Working through substitutions in an antibody against a kinase-domain protein fragment

The target is a protein kinase domain-containing protein, shown here as an 84-residue stretch that may be only one domain of it. The binder is an antibody Fv, one heavy-chain and one light-chain variable domain. Every structure and every outcome below is computed, not measured, so real binding could turn out differently.

Target sequence: MINHGKVRSTEKPENILIDEKSVWVHTNIEPICETIDEHEFNGYEYDMIQYDKDEYIKYITENQNQQITDVQLALVEIYESMGV

Starting binder sequence: VH: QVQLQESGPGLVAPSQSLSITCTVSGFSLTDYSVNWVRQPPGKGLEWLGMIYWDGNTRYNSALKSRLSISKDNSKSQVFLKMNSLHTDDTARYYCARLGQPYREYWGQGTTVTVSS VL: DIVLTQSPASLSASVGETVTITCRASGNILGNLAWYQQKQGKSPQLLVYYAKILKDGVPSRFSGSGSGTQYSLKINSLQPDDFGSYYCQHTFSKHTFGGGTKLEIK

In silico complex, binder last:
């Protein structure tokens, strides 16, 4: 995994791009217009993370498992708070 | 599956106009901008201009008075017109999708020779 | 328009050497710079986006750096396939190219 930080492009990126060797993940995509010395940038700024394909599969599998665990814990807390 | 293909006249006389058509496939012209770039024989790349997905255009300031870029979204075609040709306009002309962080797509280019 | 001054215009090097190509912008482009490789008779190919991000499949011996108005492309341990022409391009307001660097085998 490589976190490239904030990146800009003139075209809007896809949220997730599956490439030849990598999966590119783009988040917090914001349109921007910025003028410096009469030169205008119109495009997008976003966070970019690059995964190997195997890394991405592992990442989404672990994230799915954590989401399931979080829902289970939330249900226990809700049930206990009801007291009745 | 994204493809761009240029079609142009090949040989054009000086002082006349150049018209080149870029036919695209694998994407919609309402979603992406298209750029025109030329390269004279043995020389570097020169960006000519672009047409945005919404139809707005930008041009190389040195050439703006002679250039016009337009498109037909329904036909998936982008058009380049250049007026008042002279021999220095001899080049390979490309249409391209540029400005994405991980991919660009170029046509094969079409050679235009301006000769009397 | 913002002008890119690329240097050197031509460079001779041997396989295994390390070379550096520079690109200077006439105004701040805030890292909005790409590097292209062009083999003779071929369309240009993107190598580096946003000054330093390698396109997928580009060998790690290529690296881009810089900010503001000063940018560089470094090629470590040159391979026969690396000879050709190199262009910087800014994407700040328009898509202007630098003058190019022809990299030739010595």
């Amino acid at each position: 995994m490589i976190n490239h930080g904030k990146v800009r492009s003139t075209e809007k990126p896809e949220n997730i791009l599956i490439d030849e060797k990598s999966v590119w993940v783009h988040t917090n995509i914001e349109p921007i217009c910025e003028t410096i010395d009469e030169h205008e940038f119109n495009g997008y700024e976003y966070d970019m993370i690059q995964y190997d394909k195997d890394e991405y599969i592992k990442y989404i599998t672990e994230n799915q498992n954590q989401q399931i665990t979080d829902v289970q814990l939330a249900l226990v807390e809700i049930y206990e708070s009801m007291g009745v | 599956q994204v493809q761009l293909q240029e079609s142009g006249p090949g040989l054009v006389a000086p002082s006349q106009s150049l018209s080149i058509t870029c036919t695209v496939s694998g994407f919609s012209l309402t979603d992406y901008s298209v750029n025109w770039v030329r390269q004279p024989p043995g020389k570097g790349l020169e960006w000519l201009g672009m047409i945005y997905w919404d139809g707005n255009t930008r041009y190389n300031s040195a050439l703006k008075s002679r250039l016009s870029i337009s498109k037909d979204n329904s036909k998936s075609q982008v058009f380049l017109k250049m007026n008042s040709l002279h021999t220095d306009d001899t080049a390979r002309y490309y249409c391209a999708r540029l400005g994405q962080p991980y991919r660009e797509y170029w046509g094969q280019g079409t050679t235009v020779t301006v000769s009397s | 328009d913002i002008v890119l001054t690329q240097s050197p215009a031509s460079l001779s090097a041997s396989v295994g050497e390390t070379v550096t190509i520079t690109c200077r912008a006439s105004g701040n482009i805030l890292g909005n710079l790409a590097w292209y490789q062009q083999k003779q008779g071929k369309s240009p190919q993107l190598l580096v986006y946003y000054a330093k991000i390698l396109k997928d499949g580009v060998p790690s011996r290529f690296s881009g750096s810089g900010s503001g108005t000063q940018y560089s492309l470094k090629i470590n341990s040159l391979q026969p396939d690396d000879f050709g022409s190199y262009y910087c391009q800014h994407t700040f307001s328009k898509h202007t190219f630098g003058g190019g660097t022809k990299l030739e085998i010595k």

Residues are numbered sequentially along each chain shown. The site on the target is mostly strand, with apolar and aromatic residues (V7, L17, W24, I36, F41, Y46, M48) interspersed with polar ones. Loops at its edges carry charge: E11, K12 and E14 in one, D19, E20 and K21 in another, and D37 in a third. In the starting model, heavy-chain CDR-H3 reaches Y46, M48, E14 and D19, while the light chain covers V7, R8, W24, I36, H39, F41 and the D19 to S22 stretch.

Each variant is built on the parent sequence, the best design so far. A variant predicted to bind better becomes the new parent; otherwise the parent stays.

1. Light-chain N32, in CDR-L1, lies against target F41. Does N32L strengthen or weaken the predicted complex with the target? It does neither, so the parent sequence stays. In the model, L32 still meets F41 and adds R8. Light-chain Y50 gains hydrogen bonds to Y46 and the backbone of R8, but heavy-chain R103 loses its salt bridge with D19. These gains and losses may roughly cancel.

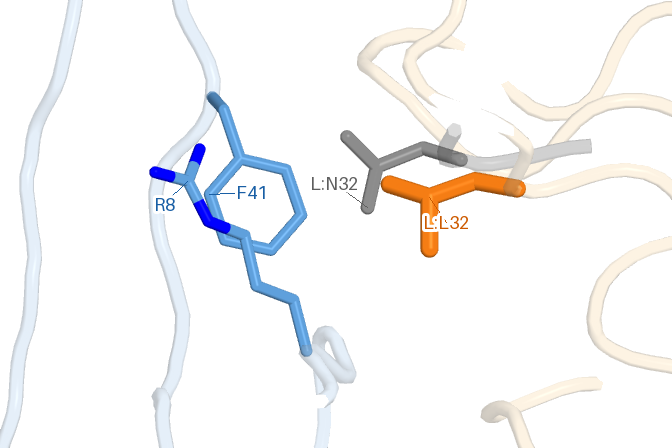
Light-chain N32L beside target R8 and F41, with the old side chain in gray, the new one in orange and the target's residues in blue. Throughout, dashed lines are the polar contacts of just the one model drawn; only those that persist from model to model count as bonds in the text.

2. Light-chain F92, in CDR-L3, rests on target I36, H39 and F41. Classify the F92L variant as affinity-enhancing, affinity-reducing or neutral toward the target. The prediction is neutral, and the parent sequence is unchanged. L92 keeps only F41, while light-chain S93 gains a backbone-to-backbone hydrogen bond with E40. Leucine is smaller and not aromatic, but it is still apolar, which may be enough here.

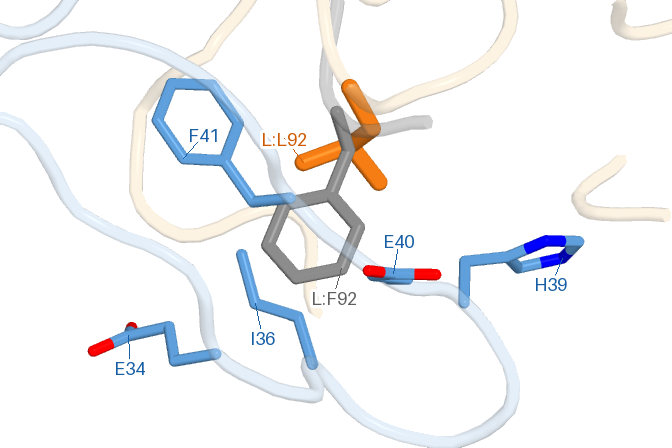
Light-chain F92L with target I36, H39 and F41 among the residues drawn.

3. Two CDR-H3 substitutions come together: heavy-chain G99P and P101F. G99 has only slight contact with target T10 and E11, and P101 sits against Y46 and M48. Can I order this variant without worrying about losing binding? No, binding is predicted to drop, and the parent sequence stays. F101 actually touches more of the target (S9, P13, H26, Y46 and M48), while P99 touches nothing consistently. Contact count therefore does not explain the result; one possibility is that moving the prolines disturbs the shape of the loop.

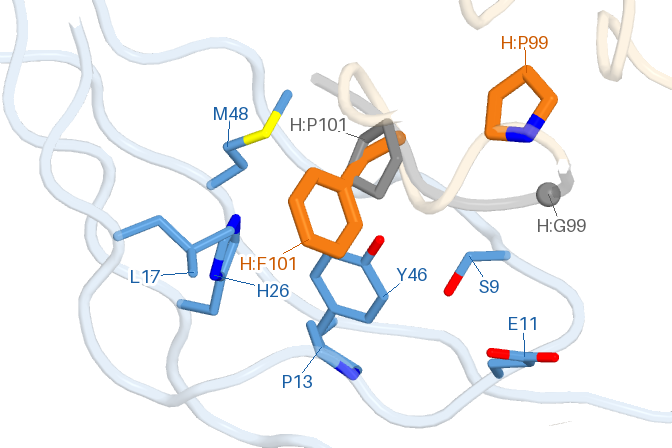
Heavy-chain G99P and P101F near target E11, P13, H26, Y46 and M48.

4. Light-chain Y50, in CDR-L2, lies against target V7 and R8. Is predicted binding to the target diminished in the Y50S variant? No, it is undiminished, though not improved either, so the parent sequence stays. S50 makes only slight contact with V7 and R8, and light-chain S93 picks up H39. The tyrosine's bulk seems to contribute little in this parent.

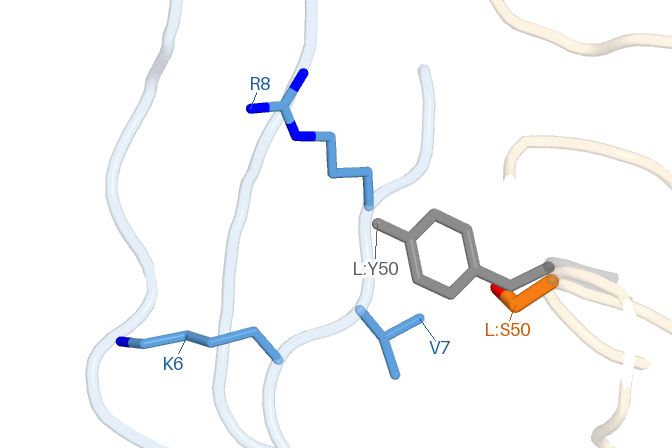
Light-chain Y50S with target V7 and R8.

5. Heavy-chain P101 is substituted again, this time alone: P101H. The proline touches target Y46 and M48. Does P101H strengthen or weaken the predicted complex with the target? It weakens it, and the parent sequence stays. H101 meets W24 and M48 instead. Light-chain Y50 gains hydrogen bonds to Y46 and the backbone of R8, while heavy-chain R103 loses its salt bridge with D19. Histidine also lacks proline's backbone stiffness, which may matter in this loop.

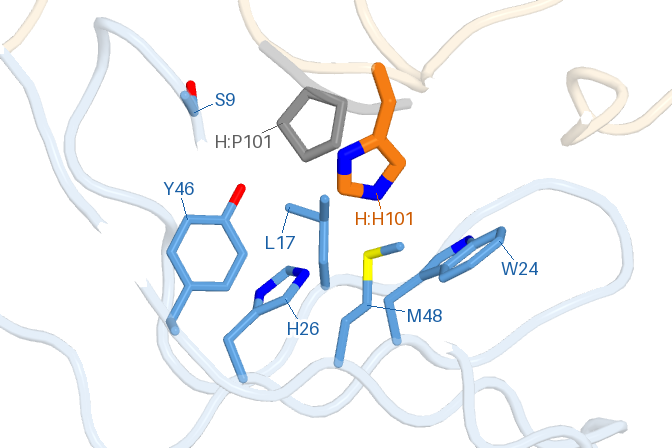
Heavy-chain P101H with target W24, Y46 and M48 among the residues drawn.

6. Heavy-chain Y102Q in CDR-H3 is paired with light-chain D56Q in CDR-L2. Y102 hydrogen-bonds to the backbone of target E14. D56 hydrogen-bonds to S22 and to the backbone of E20, K21 and S22, although it sits close to the like-charged D19. Classify this variant as affinity-enhancing, affinity-reducing or neutral. It is predicted to be affinity-reducing, so the parent sequence stays. Q102 turns to L17 and W24, and Q56 keeps contact with D19 and K21 but none of those hydrogen bonds. That loss is a plausible cause, though the pairing hides each substitution's share.

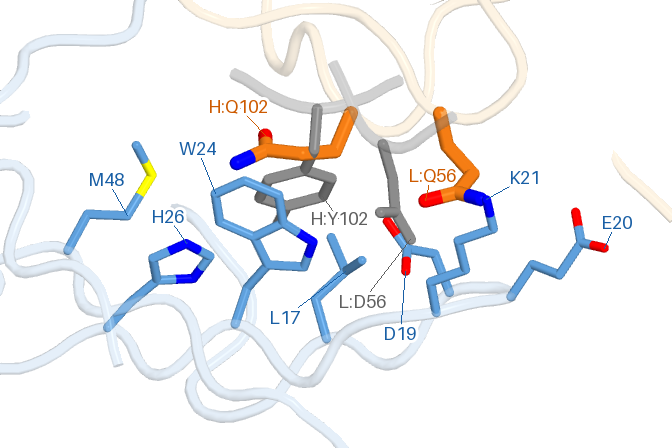
Heavy-chain Y102Q and light-chain D56Q near target L17, D19, E20, K21 and W24.

7. Light-chain S93, in CDR-L3, makes slight contact with target H39 and E40. Can I order S93K without worrying about losing binding? No, binding is predicted to drop, and the parent sequence stays. Lysine might be expected to pair with the acidic E40, yet K93 has only a slight contact there and no salt bridge. Heavy-chain R103 also loses its salt bridge with D19. Perhaps a long, charged side chain simply fits less well here than a small one.

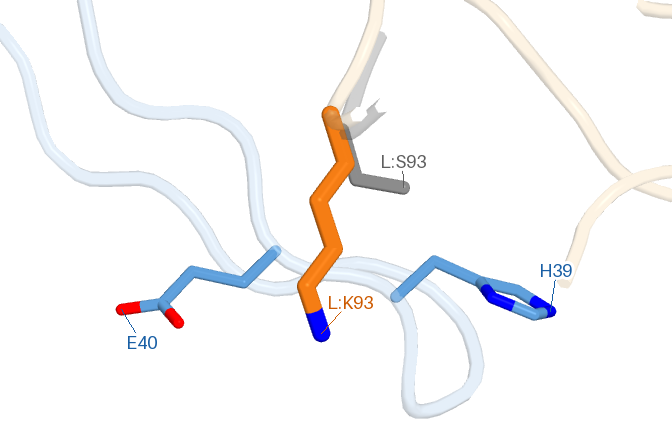
Light-chain S93K with target H39 and E40.

8. Heavy-chain G99S is combined with light-chain D56N. G99 has slight contact with target T10 and E11, and D56 holds the E20 to S22 stretch through several hydrogen bonds. Is predicted binding to the target diminished in this variant? Yes, and by a large margin; the parent sequence stays. S99 now lies against E11. N56 hydrogen-bonds to D19 and touches K21, but its bonds to E20, K21 and S22 are gone. Removing the like charge near D19 evidently does not make up the difference, although the two substitutions cannot be separated.

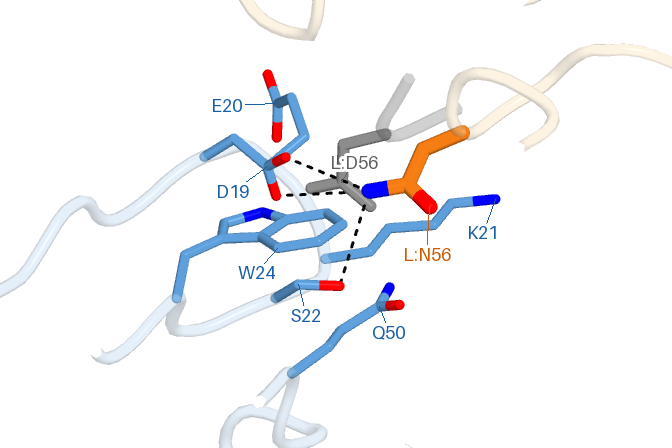
Light-chain D56N with target D19, E20, K21 and S22 among the residues drawn.

9. Heavy-chain P101Y is joined by light-chain Y50R. P101 touches target Y46 and M48; Y50 touches V7 and R8. Does this variant strengthen or weaken the predicted complex with the target? It weakens it severely, so the parent sequence stays. The new contacts look generous: Y101 meets P13, L17 and H26 and hydrogen-bonds to the backbone of E14, while R50 keeps V7 and R8 and bonds to the backbone of R8. One likely cost is the placing of a positive arginine beside the target's own positive R8, but the share of each substitution is unknown.

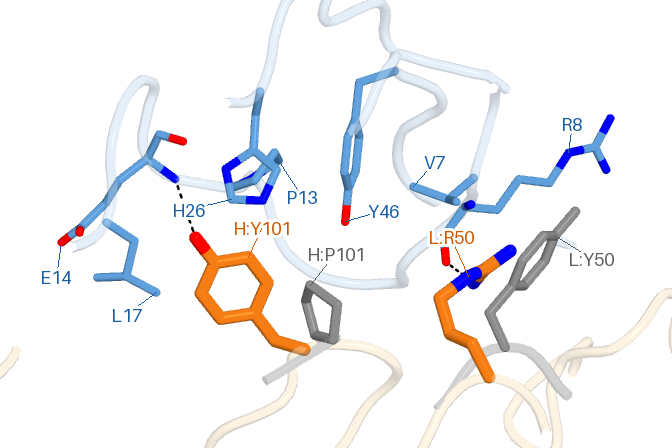
Heavy-chain P101Y and light-chain Y50R near target V7, R8, P13, L17 and H26.

10. Heavy-chain Y102E comes with light-chain I53L. Y102 hydrogen-bonds to the backbone of target E14, and I53, in CDR-L2, nestles against H4, V7 and W24. Classify this variant as affinity-enhancing, affinity-reducing or neutral. The prediction is affinity-reducing, and the parent sequence stays. E102 hydrogen-bonds to H26 and lies by L17 and M48, while L53 keeps only H4. A charged glutamate beside apolar L17 and M48 is a poor chemical match, which may contribute, as may the contacts lost at position 53.

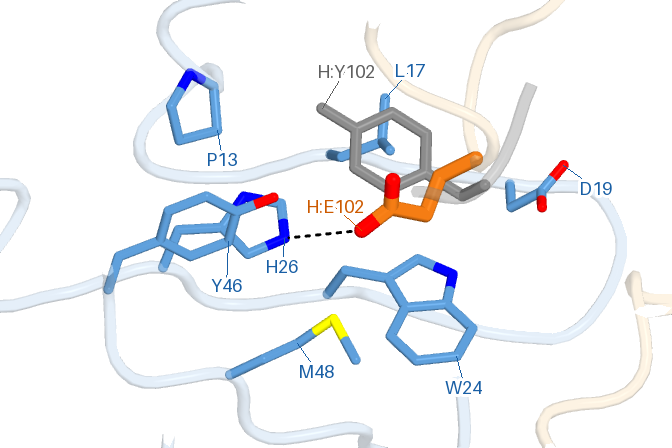
Heavy-chain Y102E with target L17, H26 and M48 among the residues drawn.

11. Heavy-chain R103A and light-chain S93L are made together. R103, in CDR-H3, forms a salt bridge with target D19, and S93 has slight contact with H39 and E40. Can I order this variant without worrying about losing binding? No, binding is predicted to fall sharply, and the parent sequence stays. The model does not place either new side chain reliably, so its contacts say little. Alanine cannot supply the positive charge that faced D19, which is a likely part of the loss.

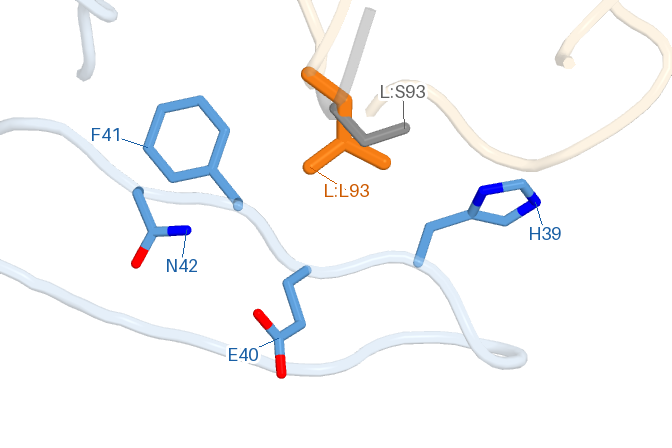
Light-chain S93L with target H39, E40, F41 and N42.

12. Heavy-chain G99S returns, now with light-chain K52Y in CDR-L2. G99 has slight contact with target T10 and E11, and K52 has no consistent contact. Is predicted binding to the target diminished in this variant? Yes, diminished, so the parent sequence stays. Yet the model shows gains: S99 hydrogen-bonds to E11, Y52 touches and hydrogen-bonds to H4, and heavy-chain R103 bonds to the backbone of I18. The contacts do not explain this result.

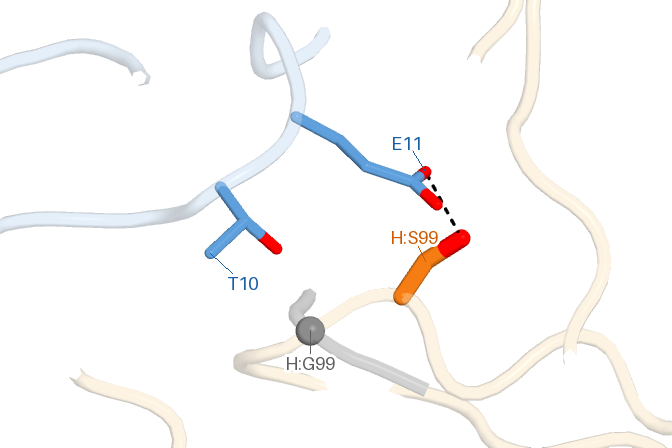
Heavy-chain G99S with target T10 and E11.

13. Heavy-chain P101, against target Y46 and M48, is substituted alone once more: P101Q. Does it strengthen or weaken the predicted complex with the target? It weakens it, and the parent sequence stays. Q101 moves to E11 and hydrogen-bonds to the backbone of K12. Nearby, heavy-chain W53 meets Y44 and Y102 hydrogen-bonds to H26. As with P101H, these new contacts do not compensate, and the loss of proline's stiffness is again a possible reason.

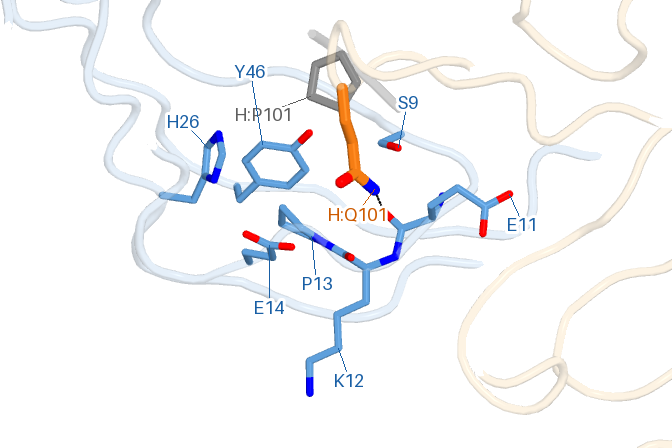
Heavy-chain P101Q with target E11, K12 and Y46 among the residues drawn.

14. Light-chain Y49 is a framework residue with no consistent target contact. Classify the Y49F variant as affinity-enhancing, affinity-reducing or neutral toward the target. It is predicted to be affinity-enhancing, and Y49F is carried forward into a new parent sequence. F49 now lies against W24 and M48, although heavy-chain P101 loses its contact with M48. Dropping the hydroxyl makes the ring less polar, which probably suits these two apolar neighbors.

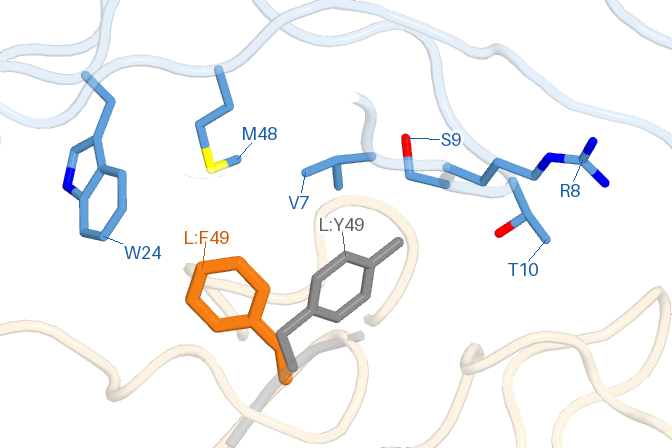
Light-chain Y49F with target W24 and M48 among the residues drawn.

15. In the parent sequence with Y49F, light-chain I53 rests on target H4 and W24. Can I order I53T without worrying about losing binding? No, binding is predicted to drop steeply, so the parent sequence stays. T53 still touches H4 and W24 and even adds a hydrogen bond to H4, but light-chain L30 loses I36. Threonine is more polar than isoleucine and offers less apolar surface to W24, a likely reason for the loss.

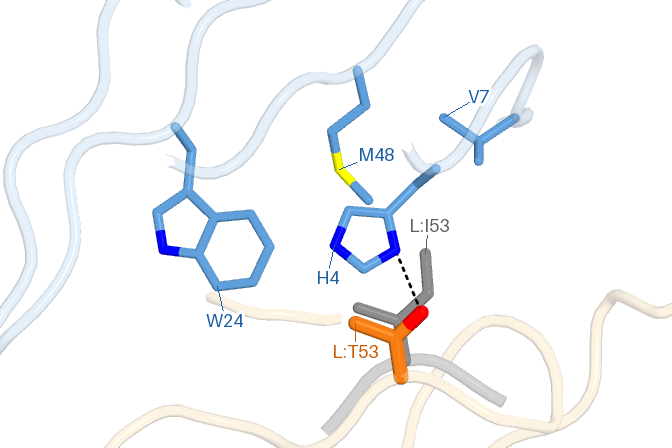
Light-chain I53T with target H4 and W24 among the residues drawn.

16. Heavy-chain Y102P is paired with light-chain N28R in CDR-L1. In this parent, Y102 lies against target L17, H26 and M48, while N28 has no consistent contact. Is predicted binding to the target diminished in this variant? No, it is enhanced, and both substitutions are carried forward. P102 sits against L17 and W24, and R28 forms a salt bridge with D37. Heavy-chain G99 also gains a backbone-to-backbone hydrogen bond with T10. Opposite charges meeting at D37 plausibly help, but nothing here separates that from the effect of Y102P.

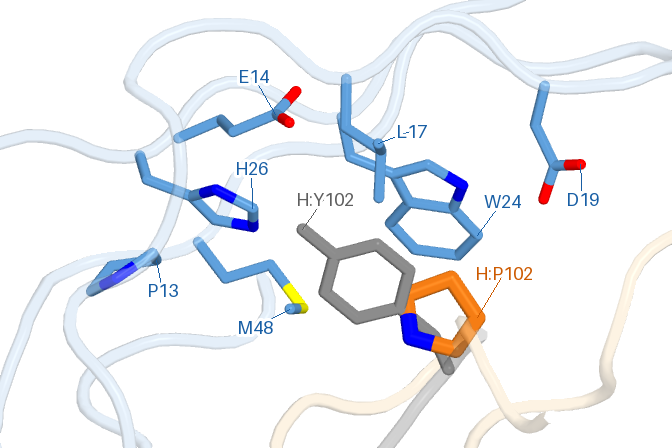
Heavy-chain Y102P with target L17, W24, H26 and M48 among the residues drawn.

17. Heavy-chain P101E and R103E are made together. In the current parent sequence P101 has no consistent target contact, whereas R103 touches target L17, hydrogen-bonds to the backbone of I18 and forms a salt bridge with D19. Does this variant strengthen or weaken the predicted complex with the target? It weakens it severely, and the parent sequence stays. E101 meets P13 and hydrogen-bonds to Y46, but E103 keeps only L17. Reversing the charge at position 103 turns attraction to D19 into likely repulsion, though P101E may add to the damage.

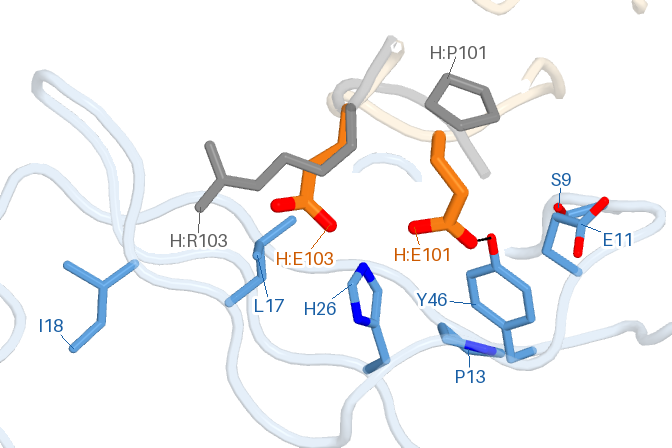
Heavy-chain P101E and R103E near target P13, L17, I18 and Y46.

18. Heavy-chain Y52L, in CDR-H2, is combined with light-chain N32L. Y52 has slight contact with target T10 and N42, and N32 now has only slight contact with R8. Classify this variant as affinity-enhancing, affinity-reducing or neutral. It is predicted to be affinity-enhancing, and both substitutions are carried forward. L32 lies against R8 and F41, while L52 has no consistent contact. Heavy-chain Y32 gains a hydrogen bond to E14, and R58 exchanges its salt bridge with E40 for a hydrogen bond to the backbone of N42. N32L alone was neutral in the starting design, so the source of this gain remains open.

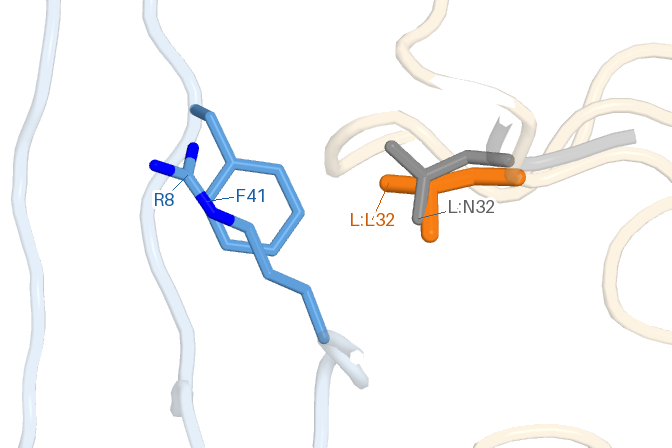
Light-chain N32L, in the later parent sequence, with target R8 and F41.

The last variant is the overall best. It carries heavy-chain Y52L and Y102P with light-chain N28R, N32L and Y49F, and its predicted improvement over the starting design is large.

Final binder sequence: VH: QVQLQESGPGLVAPSQSLSITCTVSGFSLTDYSVNWVRQPPGKGLEWLGMILWDGNTRYNSALKSRLSISKDNSKSQVFLKMNSLHTDDTARYYCARLGQPPREYWGQGTTVTVSS VL: DIVLTQSPASLSASVGETVTITCRASGRILGLLAWYQQKQGKSPQLLVFYAKILKDGVPSRFSGSGSGTQYSLKINSLQPDDFGSYYCQHTFSKHTFGGGTKLEIK

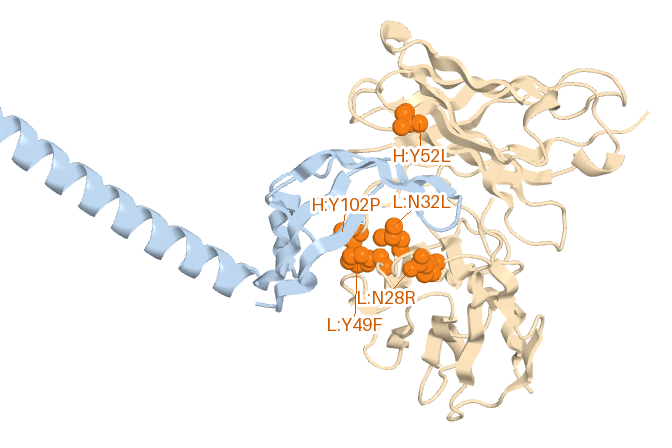
The whole final complex, with the target in pale blue, the binder in pale orange and the side chains that differ from the start as orange spheres.

What does this target want from a binder? The predictions favor apolar side chains over its central patch. Light-chain position 49 gives the clearest lesson, since Y49F helps on its own beside W24 and M48. Position 53 favors isoleucine: threonine alone is very costly, and leucine appears in a weaker pair. Position 92 tolerates either phenylalanine or leucine, and leucine at position 32 is acceptable, possibly useful.

At the charged edges, the predictions favor matching charge and keeping hydrogen bonds. Heavy-chain R103 should probably stay positive opposite D19, since both variants that replace it lose heavily, though each carries a second substitution. Its salt bridge is also missing from the neutral N32L model, so that contact alone is not decisive. Light-chain R28 opposite D37 is promising but untested by itself. Light-chain D56 seems worth keeping for its hydrogen bonds to E20, K21 and S22, as both amide replacements appear in weaker pairs.

In CDR-H3, P101 is best left alone: histidine and glutamine each weaken predicted binding by themselves, and phenylalanine, tyrosine and glutamate do no better in combination. G99 also looks best unchanged, though it was never tested singly. Position 102 seems to prefer proline to glutamine or glutamate, again judged only from pairs. Light-chain S93 should stay small rather than become lysine, and Y50 can shrink to serine in the starting design, while arginine there is a risk beside R8. Above all, a new contact is not proof of a better binder: several variants gain hydrogen bonds and are still predicted to bind less well.